The target is a post-transcriptional regulator from Bacillota.

Target sequence: MTKEEIWEMTLPRYLRNDIEAYVKGVEENSSLLDCLWGEVYGSINSALYSYVISDEQARFLRKKYLGINLEDDEHVD

Starting minibinder sequence: SKEEEEAFRQAIAEVVQIVESGEKTAEELAKILLSRFGSVFAQSEELKAELKKQLEFAKAAGGDPEIVRIAFKIVLGKIVDAFLELKRQQ

Folding the sequences together gives this model.
Amino acid sequence: MTKEEIWEMTLPRYLRNDIEAYVKGVEENSSLLDCLWGEVYGSINSALYSYVISDEQARFLRKKYLGINLEDDEHVD
Amino acid sequence: SKEEEEAFRQAIAEVVQIVESGEKTAEELAKILLSRFGSVFAQSEELKAELKKQLEFAKAAGGDPEIVRIAFKIVLGKIVDAFLELKRQQ
Repeated sequence: MTKEEIWEMTLPRYLRNDIEAYVKGVEENSSLLDCLWGEVYGSINSALYSYVISDEQARFLRKKYLGINLEDDEHVD
Repeated sequence: SKEEEEAFRQAIAEVVQIVESGEKTAEELAKILLSRFGSVFAQSEELKAELKKQLEFAKAAGGDPEIVRIAFKIVLGKIVDAFLELKRQQ
């Protein structure tokens, strides 16, 4: 099992829920996509700053789900 | 300071659970955010404007709990950004 798979299994419930809602919204072409994206971004910030996830985990999730920081020094596949 | 960061961390952890619960109205959540993060709001006009914008979004949706949750998760994320920016400036 990869570190990334373990990280996603251990995410706080609110963050997993927000990611799932955004992914579903993308699949269904939800009219709320911008808002769902913002919700995921906000929950990643909340989890990071409350020390539930690390900087590396936050950058991974931002890249994987939100497409952020693709050109930064930090890119976790 | 470490004391300030720890208080902020605990406030974030508590408030995100409150937002997720769906138990609070948009107006109640706005009061909670202003109470818990007042110093950050005092130092960021952009953040104040964002709270107002998201509160209006939730009200326009008739206080729909899903929209309230989304709106306030957005504000909470921006509170974290504002706090980090203020710390970098200090």

Every structure described here, and every gain, loss or tie in binding, is computed rather than measured.

## Round 1: D81K

Q: Could you tell me whether D81K makes the starting design a weaker binder?

A: Yes, it is predicted to be weaker. Lysine replaces a short acidic side chain in binder helix 4 with a long basic one. Neither version can be placed reliably on the target, so no contact explains the loss. Asp81 stays.

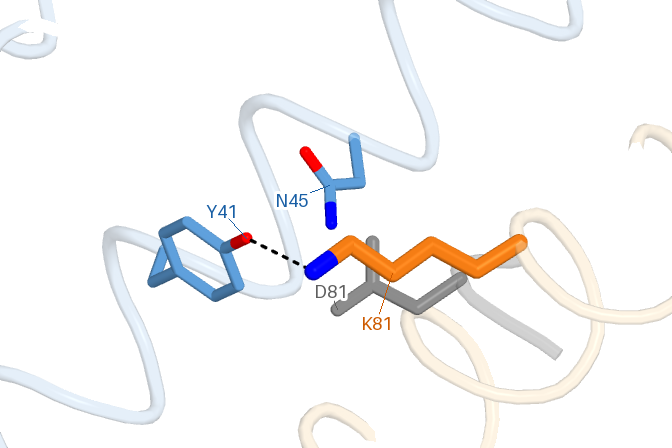
D81K with target Tyr41 and Asn45, showing the old side chain in gray, the new one in orange and target residues in blue. Dashes in these pictures mark polar contacts in a single prediction; only those that persist from model to model count as bonds in the text.

## Round 2: L76P

Q: Does L76P weaken or strengthen the association with the target?

A: It weakens the modelled association. The binding arrangement is uncertain with either residue, but proline lacks the backbone hydrogen that a helix uses for bonding and may disturb binder helix 4. Leu76 is kept.

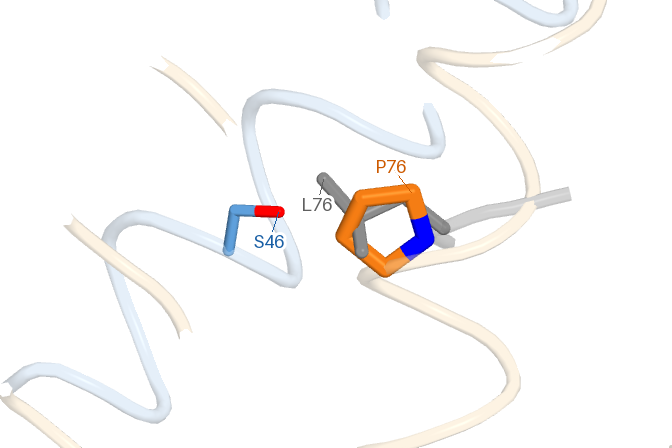
L76P with target Ser46.

## Round 3: K73Q

Q: What is expected of K73Q relative to the best design so far?

A: Binding is likely impaired. Glutamine keeps this helix 4 position polar but removes its positive charge. That charge may matter, though neither model is certain enough to identify a partner. The binder retains Lys73.

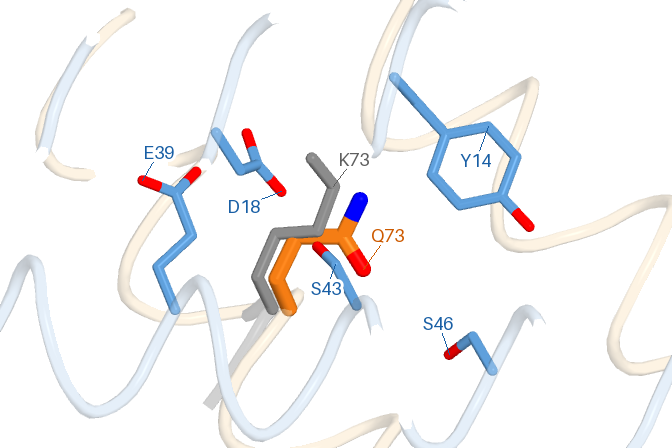
K73Q with target Tyr14, Asp18, Glu39, Ser43 and Ser46.

## Round 4: G77T

Q: Would G77T be preferred over the best design so far for engaging the target?

A: No, the starting design is predicted to bind better. Threonine adds a branched side chain where binder helix 4 has none. Crowding is possible, but neither version offers dependable contacts to confirm it.

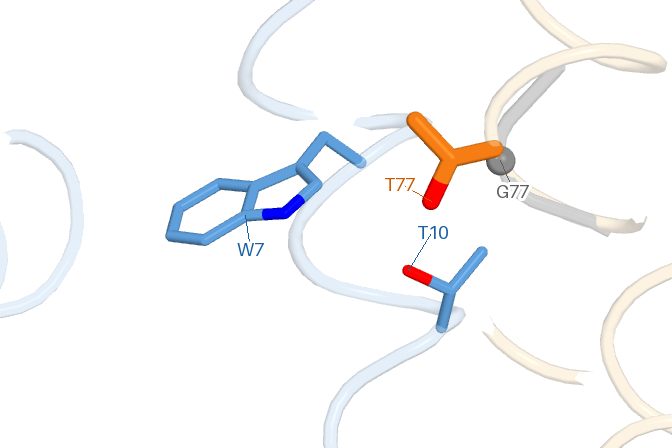
G77T with target Trp7 and Thr10, the old binder laid onto the new pose.

## Round 5: G77S

Q: Is G77S harmful or helpful to the complex?

A: Harmful, by prediction, and the binder's placement remains unresolved. Serine is smaller than threonine, yet both lose to glycine, suggesting that this position has little room or disfavors a hydroxyl group. Gly77 stays.

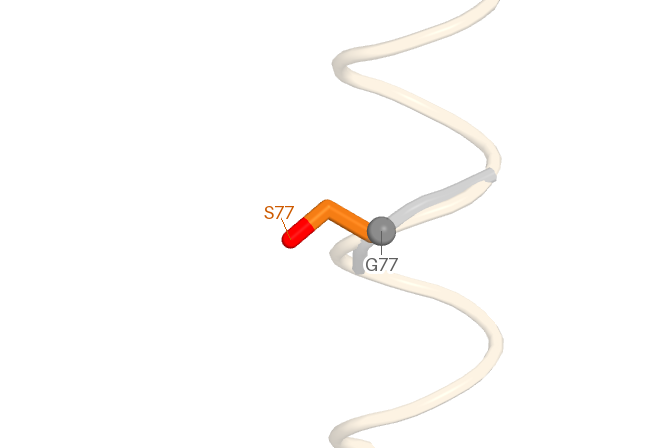
G77S, the old binder laid onto the new pose, with no target residue near enough to draw.

## Round 6: I12L

Q: Would ordering I12L give me a better binder than I have now?

A: No, a worse one is expected. Leucine preserves size and hydrophobicity in binder helix 1 but moves the side chain's branch point. Shape may therefore matter, although there are no trustworthy contacts to compare. Ile12 is kept.

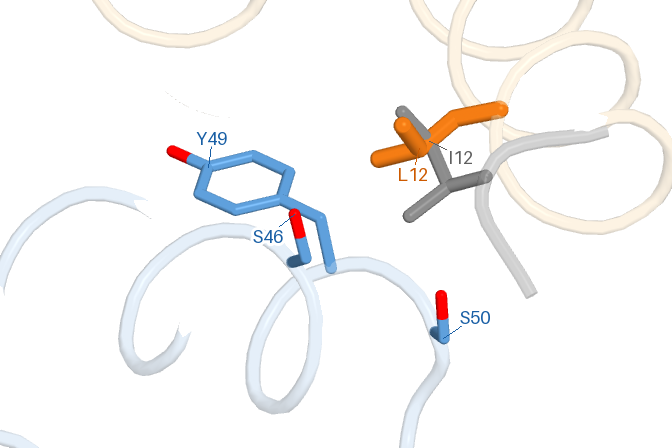
I12L with target Ser46, Tyr49 and Ser50.

## Round 7: I70E

Q: Might I70E make this a weaker binder?

A: Yes, its computed binding is weaker. Glutamate puts a charge at a hydrophobic position in binder helix 4, which could be costly if buried. With neither version clearly docked, that remains a guess. The starting design stands.

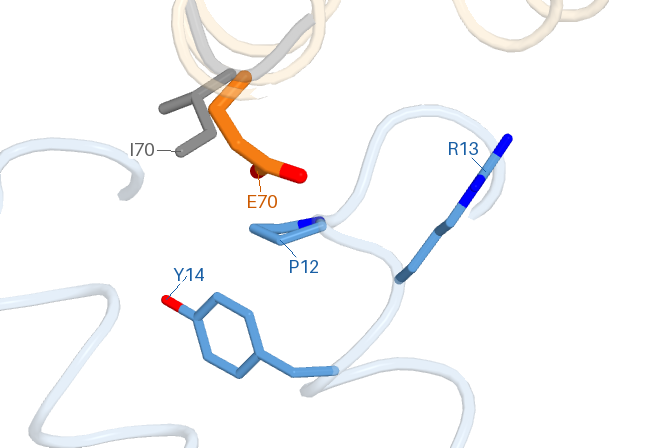
I70E with target Pro12, Arg13 and Tyr14, the old binder laid onto the new pose.

## Round 8: R69H

Q: Does R69H weaken or strengthen the binder's hold on the target?

A: It strengthens the predicted hold. With arginine in this helix 4 position, the binder has no reliable placement. With histidine it settles into a defined one, and His69 hydrogen bonds to target Glu39. Arginine could also pair with glutamate, so the advantage may lie in histidine's more compact shape. R69H is carried forward.

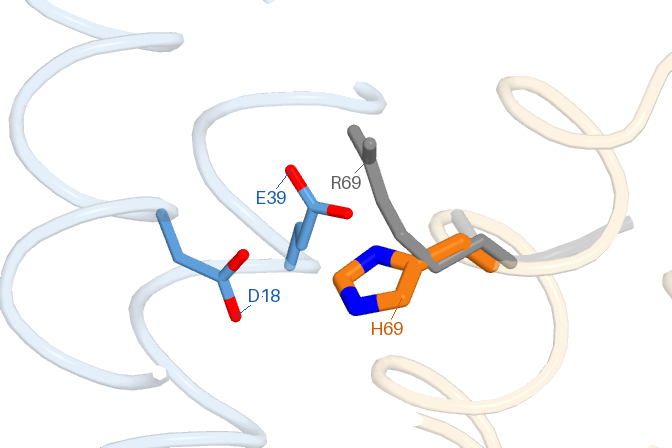
R69H with target Asp18 and Glu39.

## Round 9: H69Y

Q: How is H69Y expected to compare with the best design so far?

A: Binding is likely much impaired. The hydrogen bond from binder His69 to target Glu39 is lost, and the whole arrangement becomes uncertain. Tyrosine, like arginine, reaches farther than histidine and may be unable to bond at the same spacing. His69 stays.

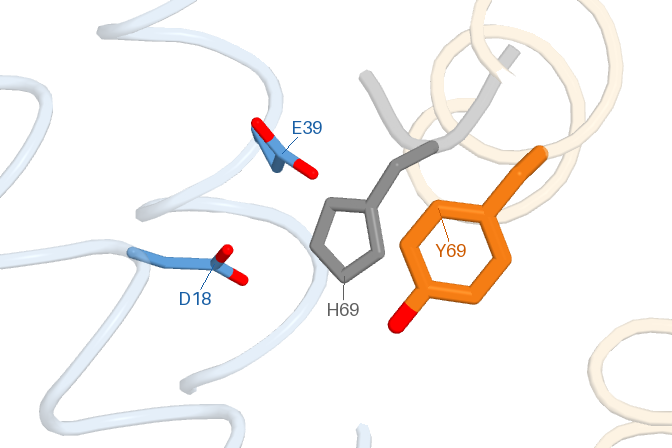
H69Y with target Asp18 and Glu39.

## Round 10: V80Y

Q: Would V80Y be a better choice for engaging the target?

A: No, the best design so far is predicted to bind far better. Val80, in binder helix 4, rests against target Asn45 and Tyr49. With tyrosine there is no dependable placement, perhaps because its large ring cannot fit the same space. Val80 is retained.

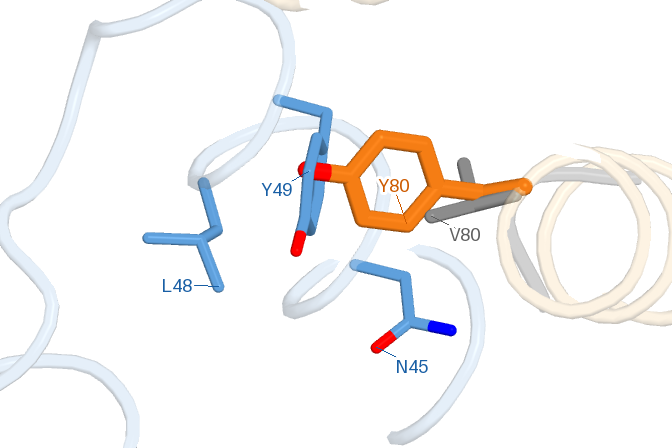
V80Y laid onto the earlier design's pose, with target Asn45, Leu48 and Tyr49.

## Round 11: V80I

Q: Does V80I harm or help the complex?

A: It greatly harms the modelled complex. Isoleucine keeps valine's branching and adds just one carbon, yet the defined fit against target Asn45 and Tyr49 gives way to an uncertain one. This suggests very little spare room, and the binder keeps valine.

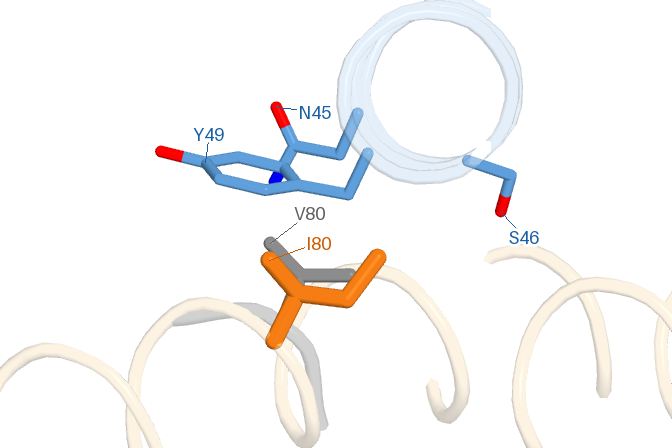
V80I with target Asn45, Ser46 and Tyr49.

## Round 12: V80G

Q: Would I get a better binder by ordering V80G?

A: No, a far worse one is predicted. Glycine removes the side chain that meets target Asn45 and Tyr49 and may also loosen the helix. The binder no longer docks convincingly, so this position apparently needs filling as well as freedom from crowding. Val80 stays.

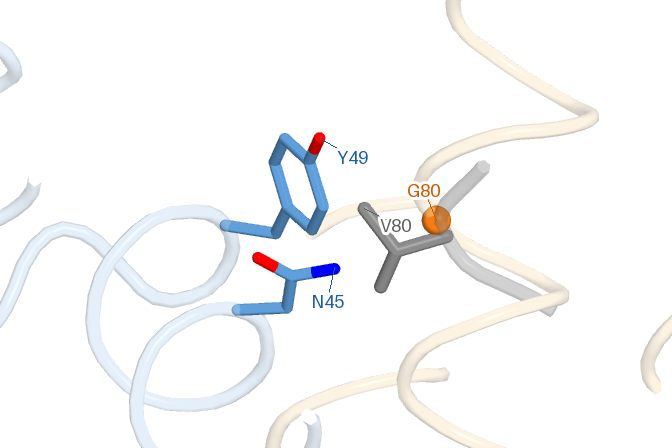
V80G with target Asn45 and Tyr49.

## Round 13: I74H

Q: Can you tell me whether I74H weakens binding?

A: Yes, predicted binding is far weaker. Ile74, in binder helix 4, lies against target Cys35 and Gly38, a small, largely nonpolar patch. Histidine leaves the binding arrangement unresolved, plausibly because its polar ring suits that surface poorly. Ile74 is kept.

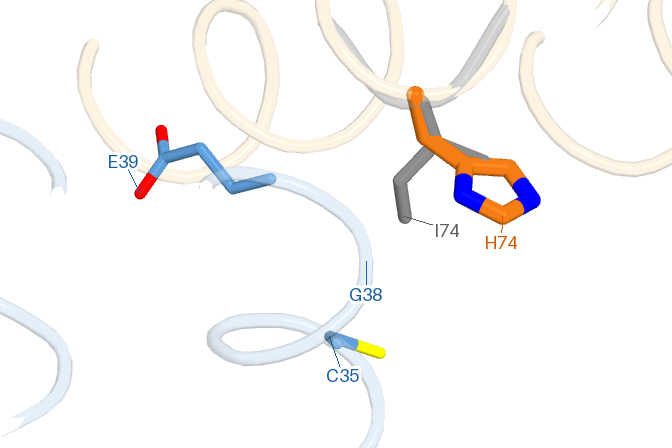
I74H laid onto the earlier design's pose, with target Cys35, Gly38 and Glu39.

## Round 14: E66R

Q: Does E66R weaken or strengthen the association?

A: It strengthens the computed association greatly. Neither residue at this helix 4 position touches the target consistently, so direct contacts do not explain the gain. New contacts appear in binder helix 1: Arg9 hydrogen bonds to the backbone of target Leu48, Ile12 meets target Tyr49, and Ala13 meets target Ser50. Replacing a negative charge with a positive one may ease the approach to this acidic target. E66R joins R69H.

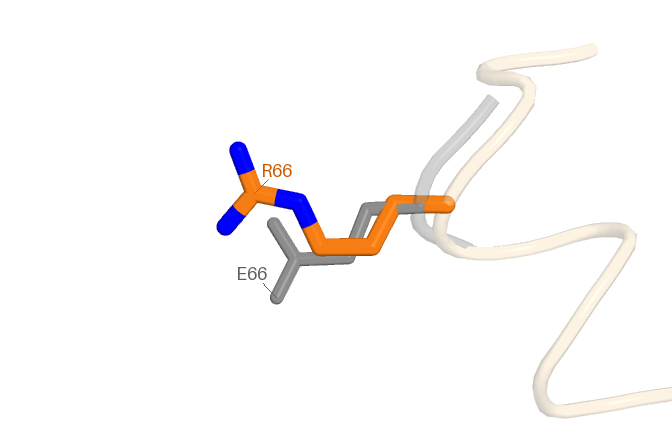
E66R, with no target residue near enough to draw.

## Round 15: L84R

Q: What binding outcome is expected for L84R against the best design so far?

A: Binding is likely improved. Leu84, in binder helix 4, leans on target Tyr49, and arginine preserves that contact despite coming near the like charge of target Arg62. Elsewhere, binder Arg66 gains a salt bridge to target Glu39. That bridge and the added positive charge may outweigh the local repulsion. L84R is carried forward.

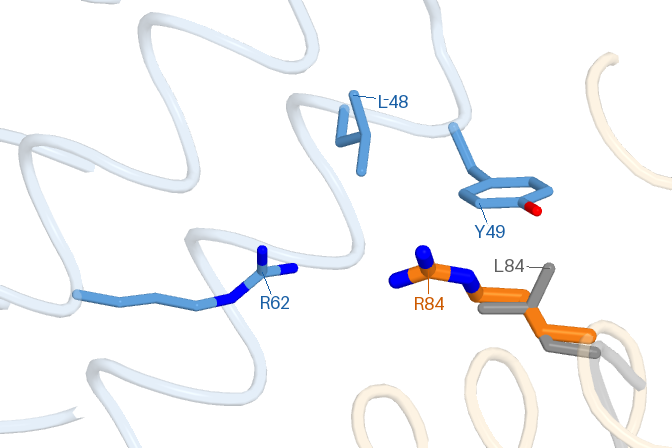
L84R with target Leu48, Tyr49 and Arg62.

## Round 16: I70M

Q: Would I70M be preferred over the best design so far?

A: No, the two are predicted to bind about equally. From binder helix 4, both isoleucine and methionine contact target Cys35, Leu36 and Glu39. Methionine seems to supply equivalent nonpolar packing, which the glutamate tried earlier presumably cannot. Ile70 stays.

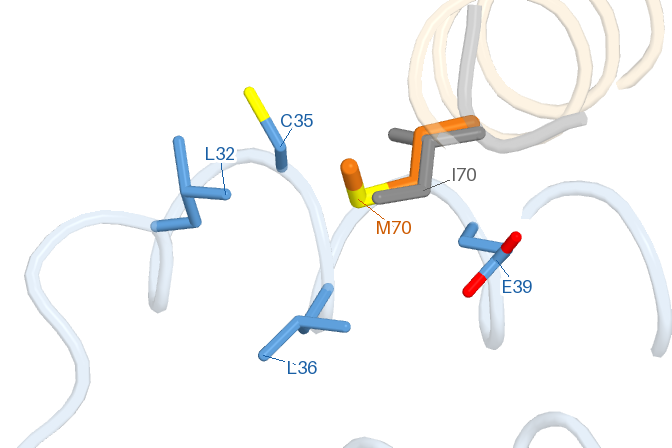
I70M with target Leu32, Cys35, Leu36 and Glu39.

## Round 17: V80Q

Q: Is V80Q harmful or helpful to the complex?

A: Very harmful, according to the prediction. Binder Val80 fits against target Asn45 and Tyr49, whereas the longer, polar glutamine leaves no reliable binding arrangement. Together with the other substitutions here, this points to a need for a compact hydrophobic side chain. Val80 remains.

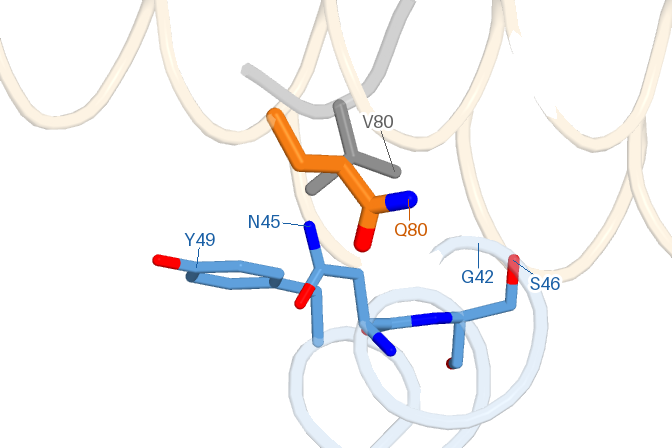
V80Q with target Gly42, Asn45, Ser46 and Tyr49.

## What the predictions favor

The best design overall carries E66R+R69H+L84R and is predicted to bind far better than the starting design, with a confidently modelled interface.

Final sequence: SKEEEEAFRQAIAEVVQIVESGEKTAEELAKILLSRFGSVFAQSEELKAELKKQLEFAKAAGGDPRIVHIAFKIVLGKIVDAFRELKRQQ

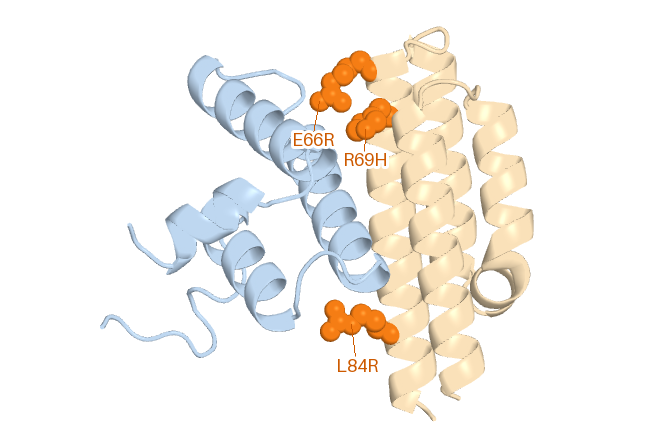
The whole final complex, with the target pale blue, the binder pale orange and side chains that differ from the start as orange spheres.

The predictions favor positive charges and hydrogen bond donors facing the target's acidic Asp18 and Glu39. Binder Arg66 forms a salt bridge with target Glu39, and binder His69 hydrogen bonds to the same residue, faring better than arginine or tyrosine. Binder Lys73 pairs with target Asp18 and hydrogen bonds to target Ser43, which may explain the cost of K73Q.

Along the rest of binder helix 4, they favor a close fit. Hydrophobic side chains at positions 70 and 74 cover the patch around target Cys35, with isoleucine or methionine acceptable at 70. Binder Gly77 makes a backbone hydrogen bond to target Asn45, an approach that a side chain might obstruct. Binder Asp81 hydrogen bonds to target Tyr41 and Asn45, and valine is strongly preferred at binder position 80.

Target Tyr49 draws contacts from both binding helices: Phe8, Arg9 and Ile12 in helix 1, and Val80, Phe83 and Arg84 in helix 4. It appears to suit side chains that offer nonpolar surface, including arginine's long stem.

In the binder, the predictions argue against proline at 76, serine or threonine at 77, leucine at 12, glutamate at 66 or 70, histidine at 74, losing the charge at 73 or reversing it at 81. They also favor leaving Val80 alone, since every replacement tried, larger or smaller, fares far worse.